User: The target is a STAS/SEC14 domain-containing protein from Colwellia: MESHGNYKIELVRNVVHIYPSGGFNEQGVQQLNEEIVKIAPLKIAWALLAHPQDSAGLTPEAVDEIVKFFNYISTLNCVAVGIEVSSTWQGILEKSIVGNVNIPVYINNDLSSFEHLIMQKLDRAK

The starting design is a 68-residue minibinder: MSEEERRRRRRELIREFISAVDEIVRGSLQLAIRTGLDDIELIEDLLRELARYVRNQQEELIRKLRAV

Structure prediction before any mutation:
Amino acid sequence: MESHGNYKIELVRNVVHIYPSGGFNEQGVQQLNEEIVKIAPLKIAWALLAHPQDSAGLTPEAVDEIVKFFNYISTLNCVAVGIEVSSTWQGILEKSIVGNVNIPVYINNDLSSFEHLIMQKLDRAK
Amino acid sequence: MSEEERRRRRRELIREFISAVDEIVRGSLQLAIRTGLDDIELIEDLLRELARYVRNQQEELIRKLRAV
């Protein structure tokens, strides 16, 4: 099955920033997840912050893979996830994620609404 | 690359485009159904975003076809 989805990824201190774009299927999410684990500082508390760029599309299998991954990285010292998305995608992702992931996942189109909460989680986990 | 190889490559690119658009658009709509998206404004926004996704894929296809 062909992988779909583009991304940029960077580590800034102990926050992994991803910039996904285009439509993602399960394999595209799996590829992105592999790159996140390669760059993340797994031995210390860290956080994941997603900044989807422009349009997005997600298959149900891609969302299921995202939920599995958030639970997986919670065992690897990830203390919080933030997703900066449109209100349309906020509702869809919240219904898929809330109650299914064991660390905080903040989903909002306004980064300033949750960024400080992520930083507090990082400070407390030190 | 021969002209026959170029024509074959262009057909491959078109098939890849069709496959990608079909999977992502259908999948996104299936996801909306699964999550119970029923607000007309949010449905309109989703459809607009998917239309933009398709347009972006068309632009990328054209770039790839011209590069062959």
């Amino acid at each position: 099955m062909e992988s779909h989805g583009n991304y940029k990824i960077e580590l800034v201190r102990n926050v992994v920033h991803i910039y996904p774009s285009g439509g993602f299927n399960e394999q595209g999410v799996q590829q992105l997840n592999e790159e996140i684990v390669k760059i993340a500082p797994l031995k210390i508390a860290w956080a994941l912050l997603a900044h989807p760029q422009d349009s997005a599309g997600l298959t149900p299998e891609a969302v299921d893979e995202i939920v599995k991954f958030f639970n997986y990285i919670s065992t690897l010292n990830c203390v919080a996830v933030g997703i900066e998305v449109s209100s349309t995608w906020q509702g869809i992702l919240e219904k898929s994620i809330v109650g299914n992931v064991n660390i905080p996942v903040y989903i909002n189109n306004d980064l300033s609404s949750f960024e400080h909460l992520i930083m507090q989680k990082l400070d407390r986990a030190k | 690359m021969s002209e026959e190889e170029r024509r074959r490559r262009r057909r491959e690119l078109i098939r890849e485009f069709i496959s990608a658009v079909d999977e992502i658009v259908r999948g996104s709509l299936q996801l909306a159904i699964r999550t119970g998206l029923d607000d007309i404004e949010l449905i309109e926004d989703l459809l607009r975003e998917l239309a933009r996704y398709v347009r972006n894929q068309q632009e990328e296809l054209i770039r790839k076809l011209r590069a062959v």

How does it sit?

Advisor: Two helices form the interface. On the first, binder Ile24 lies against target loop residues Gly23, Phe24, Asn25 and Gly57, Ser28 hydrogen-bonds to the target's Leu58 backbone, and Leu31 fills a hydrophobic patch. On the second, binder Leu46 and Glu49 meet target Trp89, while Tyr53 covers target Gly22 and Gly23. All structures and binding effects here are computed, not measured.

User: What happens in round one, with phenylalanine in place of binder Gly27 and tyrosine in place of Arg52?

Advisor: Gly27 grazes target Leu58, Thr59 and Pro60, and Arg52 forms a salt bridge with target Asp54. The pair is predicted to be severely damaging. No reliable pose emerges, though a ring may well not fit where glycine lets the helix approach.

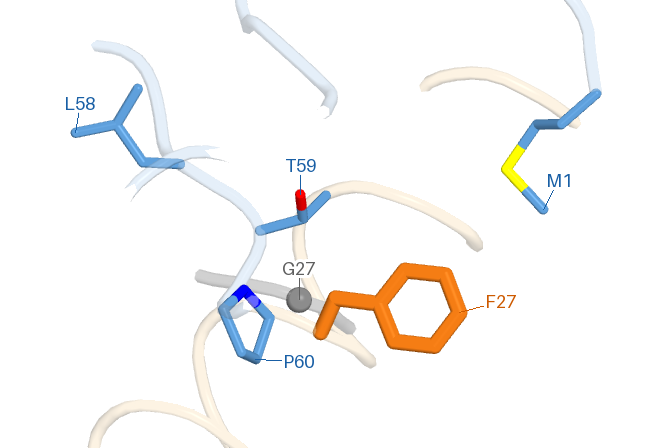
Phenylalanine in place of binder Gly27 near target Leu58, Thr59 and Pro60, with the old residue gray, the new orange and the target blue. These views use one predicted model apiece and draw its polar contacts as dashes; the text follows the consensus of the predictions, so the two can differ.

User: And glutamine in place of Glu23, with lysine in place of Arg34?

Advisor: Glu23 hydrogen-bonds to target Asn25, while Arg34 rests on target Pro60 and pairs with Asp64. Predicted affinity is lower. Glutamine keeps the hydrogen bond, but lysine only brushes Asp64, so the lost salt bridge may contribute.

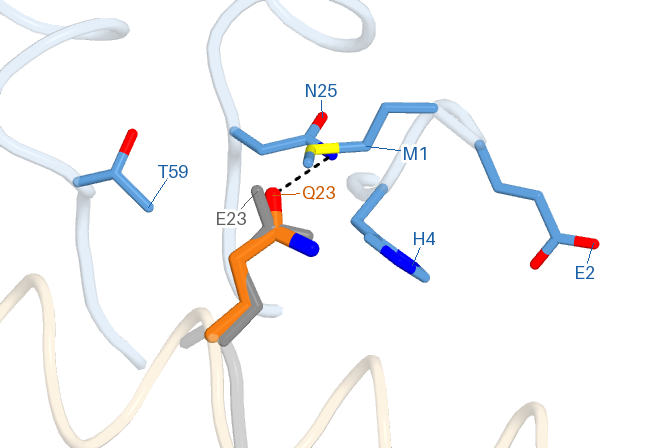
Glutamine in place of binder Glu23, near target Met1 and Asn25.

User: What about serine in place of Glu23 and lysine in place of Asp45?

Advisor: Glu23 bonds to target Asn25, and Asp45, on the second helix, skims target Thr88. This is a poorer predicted binder. Lysine settles against Thr88, but serine seems too short to reach Asn25.

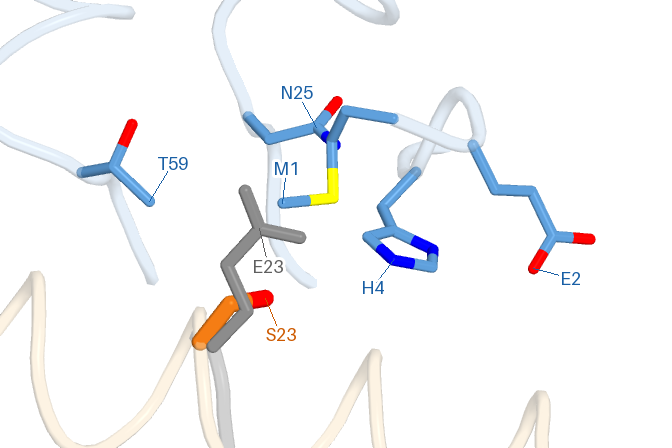
Serine in place of binder Glu23, near target His4, Asn25 and Thr59.

User: Leucine in place of Ile24, and phenylalanine in place of Leu37?

Advisor: Ile24 nestles into the target loops, and Leu37, in the binder's loop, grazes target Ile92. Predicted affinity is much lower. Leucine trades target Asn25 for His4, phenylalanine leans on Ile92, and two links to target Asp54 disappear. These shifts hardly explain so large a drop.

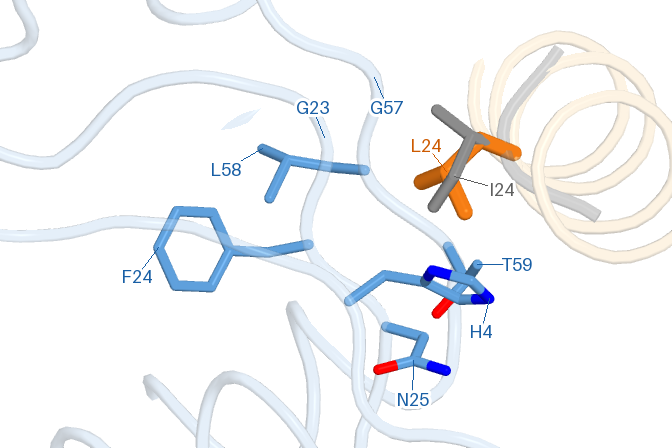
Leucine in place of binder Ile24, near target His4, Gly23, Phe24 and Gly57.

User: How about aspartate in place of Leu31 and valine in place of Leu42?

Advisor: Leu31 contacts target Leu58, Pro60, Val63 and Ile92, while Leu42 skims target Ser87 and Thr88. A far weaker binder is expected, with no dependable pose. Burying a charge in that hydrophobic patch is the likelier cause.

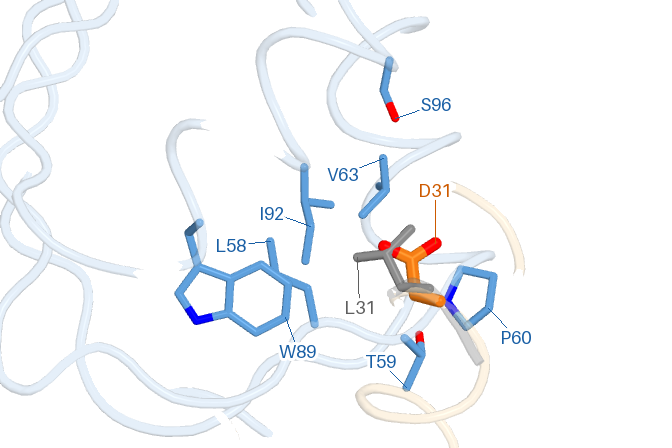
Aspartate in place of binder Leu31, near target Leu58, Pro60, Val63 and Ile92.

User: What does lysine in place of both Glu23 and Glu49 do?

Advisor: Glu23 hydrogen-bonds to target Asn25, and Glu49 to target Ser86 and Trp89. The mutations are predicted to be damaging. Lys49 lies against Trp89 and pairs with target Asp54, which perhaps fails to repay the hydrogen bonds lost at both positions.

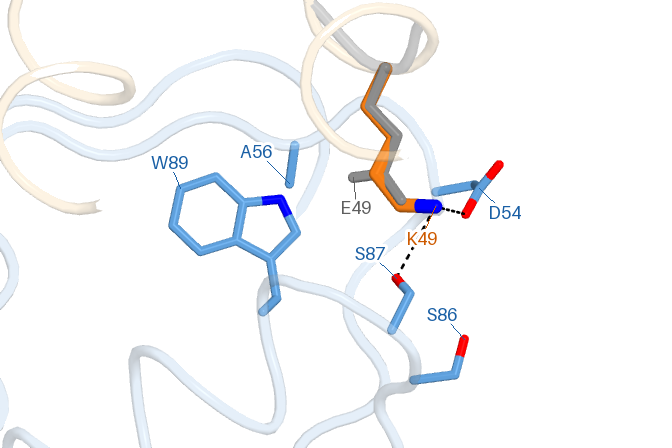
Lysine in place of binder Glu49, near target Asp54, Ser86 and Trp89.

User: And lysine in place of Arg34, with threonine in place of Leu46?

Advisor: Arg34 engages target Pro60 and Asp64, and Leu46 rests on target Trp89. The result is a poorer predicted binder. Lysine finds no lasting partner, and threonine only grazes target Thr88 and Ile92, so both helices probably lose grip.

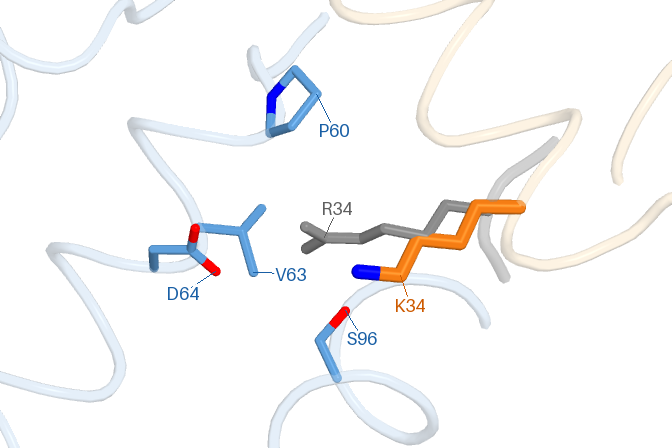
Lysine in place of binder Arg34, near target Pro60 and Asp64.

User: Aspartate in place of Glu23, and methionine in place of Leu46?

Advisor: The old residues meet target Asn25 and Trp89, respectively. Predicted affinity is lower. Both replacements keep those partners, leaving the cause unclear, although binder Tyr53 loses target Gly23 and binder Asn56 loses target Asp54.

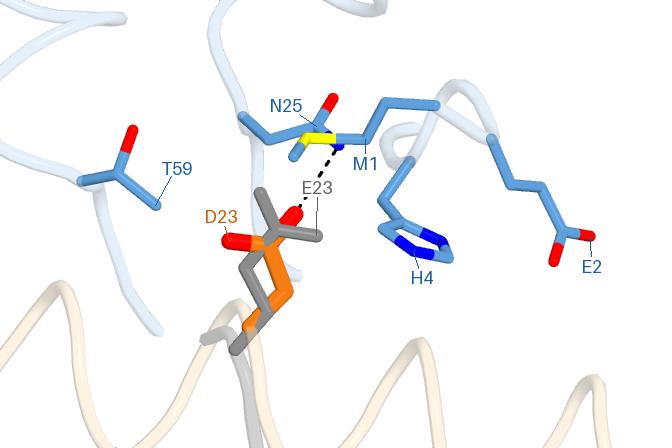
Aspartate in place of binder Glu23, near target His4 and Asn25.

User: What about threonine in place of Ser28 and valine in place of Thr35?

Advisor: Ser28 bonds to the target's Leu58 backbone, and Thr35 lies against target Ile92 and Lys95. This round is predicted to be advantageous, and its design replaces the start as the parent for further mutations. Threonine keeps a hydrogen bond to Leu58 and adds contact with target Trp89, while valine retains Thr35's partners. Each introduces a methyl group that plausibly improves nonpolar packing, but neither can be credited alone.

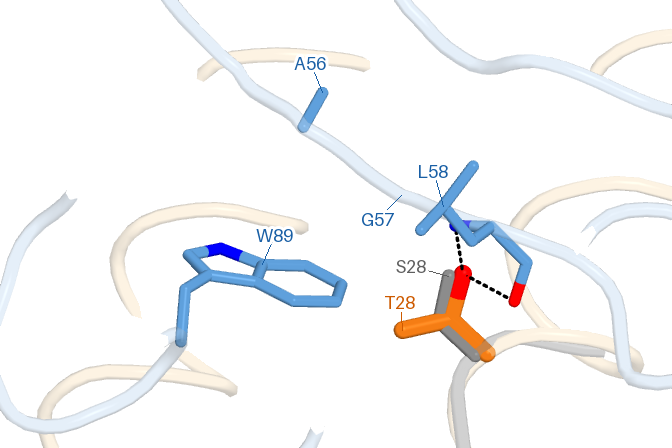
Threonine in place of binder Ser28, near target Gly57, Leu58 and Trp89.

User: On that parent, what about arginine in place of Glu23 and valine in place of Thr28?

Advisor: Glu23 bonds to target Asn25, and Thr28 to the target's Leu58 backbone. This is expected to be a much weaker binder, and its placement is uncertain. Valine has threonine's shape without the hydroxyl, suggesting that bond matters, though arginine may share the blame.

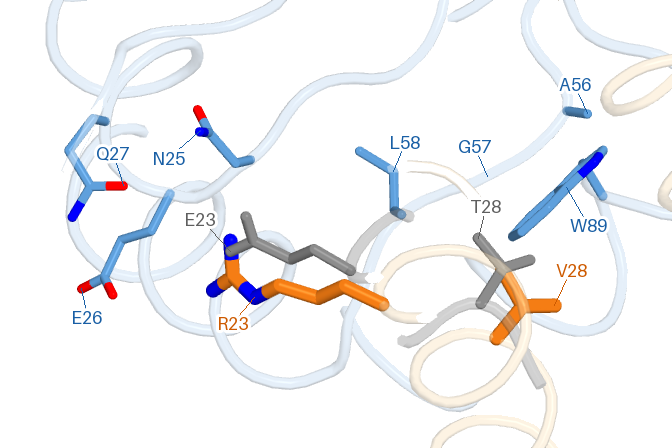
Valine in place of binder Thr28 and arginine in place of Glu23, near target Asn25, Leu58 and Trp89.

User: Glycine in place of Leu46, with glutamine in place of Glu49?

Advisor: In the parent, Leu46 touches target Trp89 and Ile92, and Glu49 hydrogen-bonds to Trp89. The pair is predicted to be damaging. Glutamine preserves the bond, whereas glycine gives up the hydrophobic contacts and may loosen the helix.

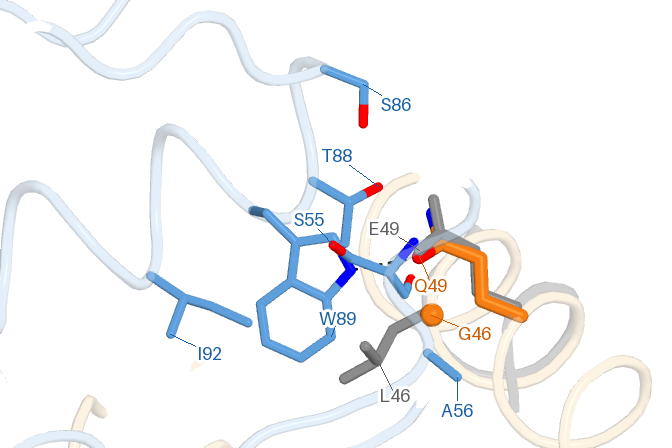
Glutamine in place of binder Glu49 and glycine in place of Leu46, near target Trp89 and Ile92.

User: How about tyrosine in place of Gly27 and asparagine in place of Leu42?

Advisor: Gly27 skims the target's Leu58 to Pro60 stretch, and Leu42 rests on target Thr88. Predicted affinity is far lower. There is no trustworthy pose, but crowding by a ring at binder position 27 is again plausible.

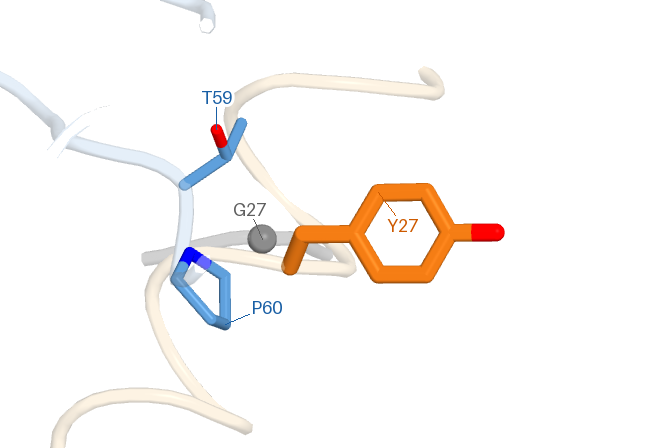
Tyrosine in place of binder Gly27, near target Thr59 and Pro60.

User: And alanine in place of Gly27, with leucine in place of Arg34?

Advisor: Gly27 faces that same stretch, and Arg34 holds target Pro60 and Asp64. This is a much poorer predicted binder, without a settled pose. Even a methyl group may crowd the target, although leucine's inability to form a salt bridge could also matter.

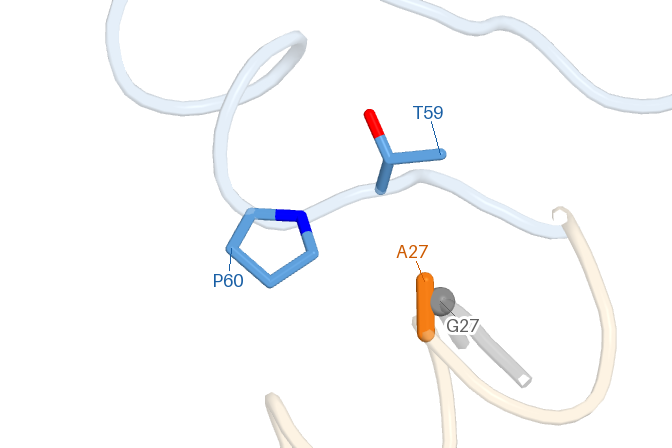
Alanine in place of binder Gly27, near target Thr59 and Pro60.

User: Arginine in place of Val35, and isoleucine in place of Leu46?

Advisor: Val35 contacts target Ile92 and Lys95, and Leu46 contacts target Trp89 and Ile92. A weaker binder is expected. Isoleucine keeps both partners. Arginine bonds to the target's Gly91 backbone but brings positive charge near Lys95, and binder Arg34 loses its salt bridge, so the cost may be electrostatic.

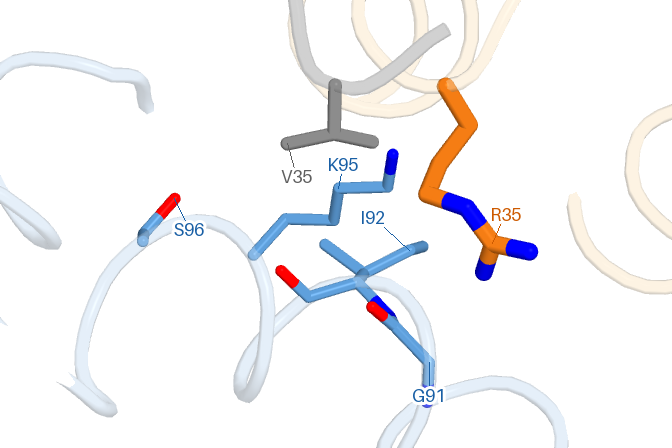
Arginine in place of binder Val35, near target Gly91, Ile92 and Lys95.

User: What about methionine in place of Ile24 and arginine in place of Thr28?

Advisor: Ile24 fits against the target loops, including Gly57, and Thr28 engages target Leu58 and Trp89. These mutations are predicted to be severely damaging. Methionine trades Gly57 for target Thr59, and arginine bonds to the backbone of target Ser55 instead of Leu58. Long side chains probably suit this close-fitting region poorly.

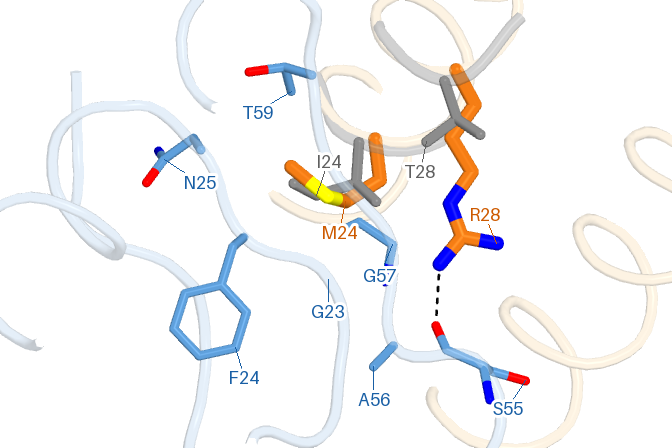
Methionine in place of binder Ile24 and arginine in place of Thr28, near target Phe24, Ser55 and Gly57.

User: Phenylalanine in place of Glu23, with isoleucine in place of Val35?

Advisor: Glu23 bonds to target Asn25, and Val35 meets target Ile92 and Lys95. Predicted affinity is much lower. The ring touches target Met1, Asn25 and Thr59 without that hydrogen bond, and isoleucine additionally reaches target Ser96. Binder Leu46 leaves target Trp89, hinting that the added bulk shifts the binder.

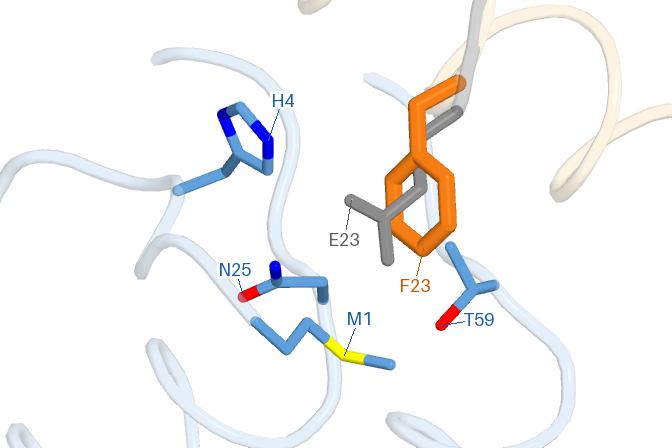
Phenylalanine in place of binder Glu23, near target Met1, Asn25 and Thr59.

User: What does arginine in place of both Gln30 and Glu49 do?

Advisor: Gln30 grazes target Pro60, and Glu49 hydrogen-bonds to target Trp89. Predicted affinity is higher, making this the new parent. Arg30 lies on Pro60 and forms a salt bridge with target Glu61. Arg49 rests against Trp89 and bonds to target Ser86 and the Ser55 backbone. Arginine's reach and multiple hydrogen-bond donors seem to suit these sites, though the two contributions cannot be separated.

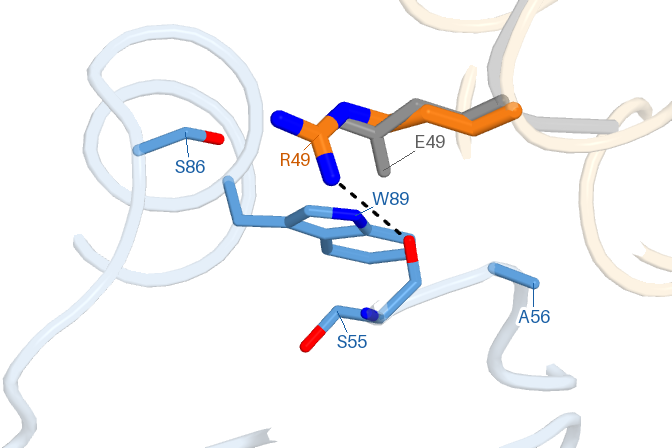
Arginine in place of binder Glu49, near target Ser55, Ser86 and Trp89.

User: And serine in place of Glu16, with arginine in place of Asn56?

Advisor: Glu16 sits near the like-charged target Glu2, and Asn56 has no lasting partner in this parent. The pair is predicted to be tolerated, with essentially no change, so the parent stays. Serine bonds to Glu2 and arginine pairs with target Asp54, but competition from water may leave such contacts worth little.

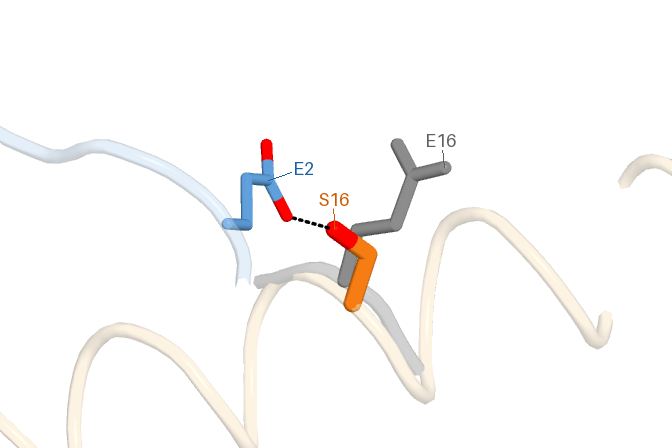
Serine in place of binder Glu16, near target Glu2.

User: Phenylalanine in place of Arg30, and alanine in place of Arg52?

Advisor: These arginines form salt bridges with target Glu61 and Asp54, respectively. The design is expected to be a weaker binder. Phenylalanine merely brushes target Pro60 and alanine holds nothing, so the missing charge pairs are the likely cause.

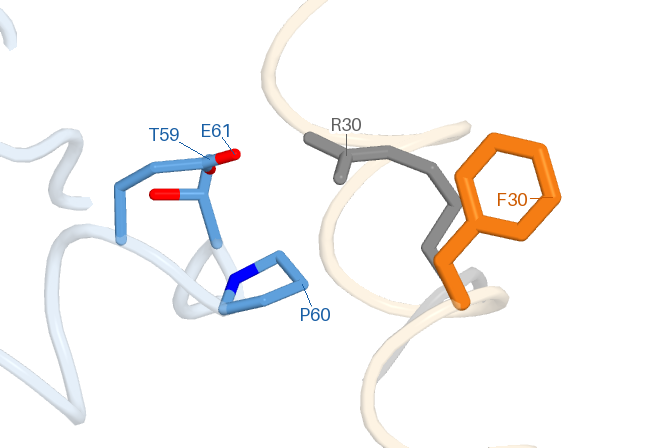
Phenylalanine in place of binder Arg30, near target Pro60 and Glu61.

User: Which design comes out best, and what does this target want?

Advisor: The best predicted binder carries Thr28, Arg30, Val35 and Arg49: MSEEERRRRRRELIREFISAVDEIVRGTLRLAIRVGLDDIELIEDLLRRLARYVRNQQEELIRKLRAV

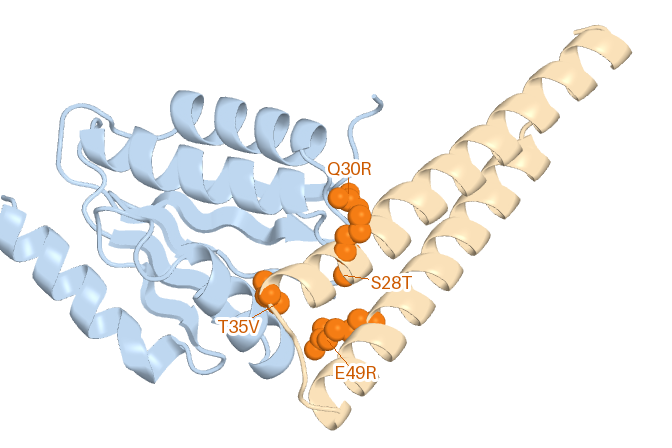
The final complex, with the target pale blue, the binder pale orange and side chains that differ from the start as orange spheres.

Because mutations come in pairs, single-position preferences are inferences. The predictions favor a snug nonpolar center: binder Ile24 against the target loops, Leu31 in the patch around target Val63, Val35 on target Ile92, and Leu46 on target Trp89. They also favor glycine at binder position 27 and a small hydroxyl-bearing side chain at 28, bonded to the target's Leu58 backbone.

Around that center, they favor binder Glu23 bonded to target Asn25, arginines at 30, 34 and 52 facing target Glu61, Asp64 and Asp54, and Arg49 beside target Ser55, Ser86 and Trp89. They weigh against added bulk at binder positions 27, 28 and 35 beyond these residues, charge at 31, trimming Leu46, and giving up those salt bridges.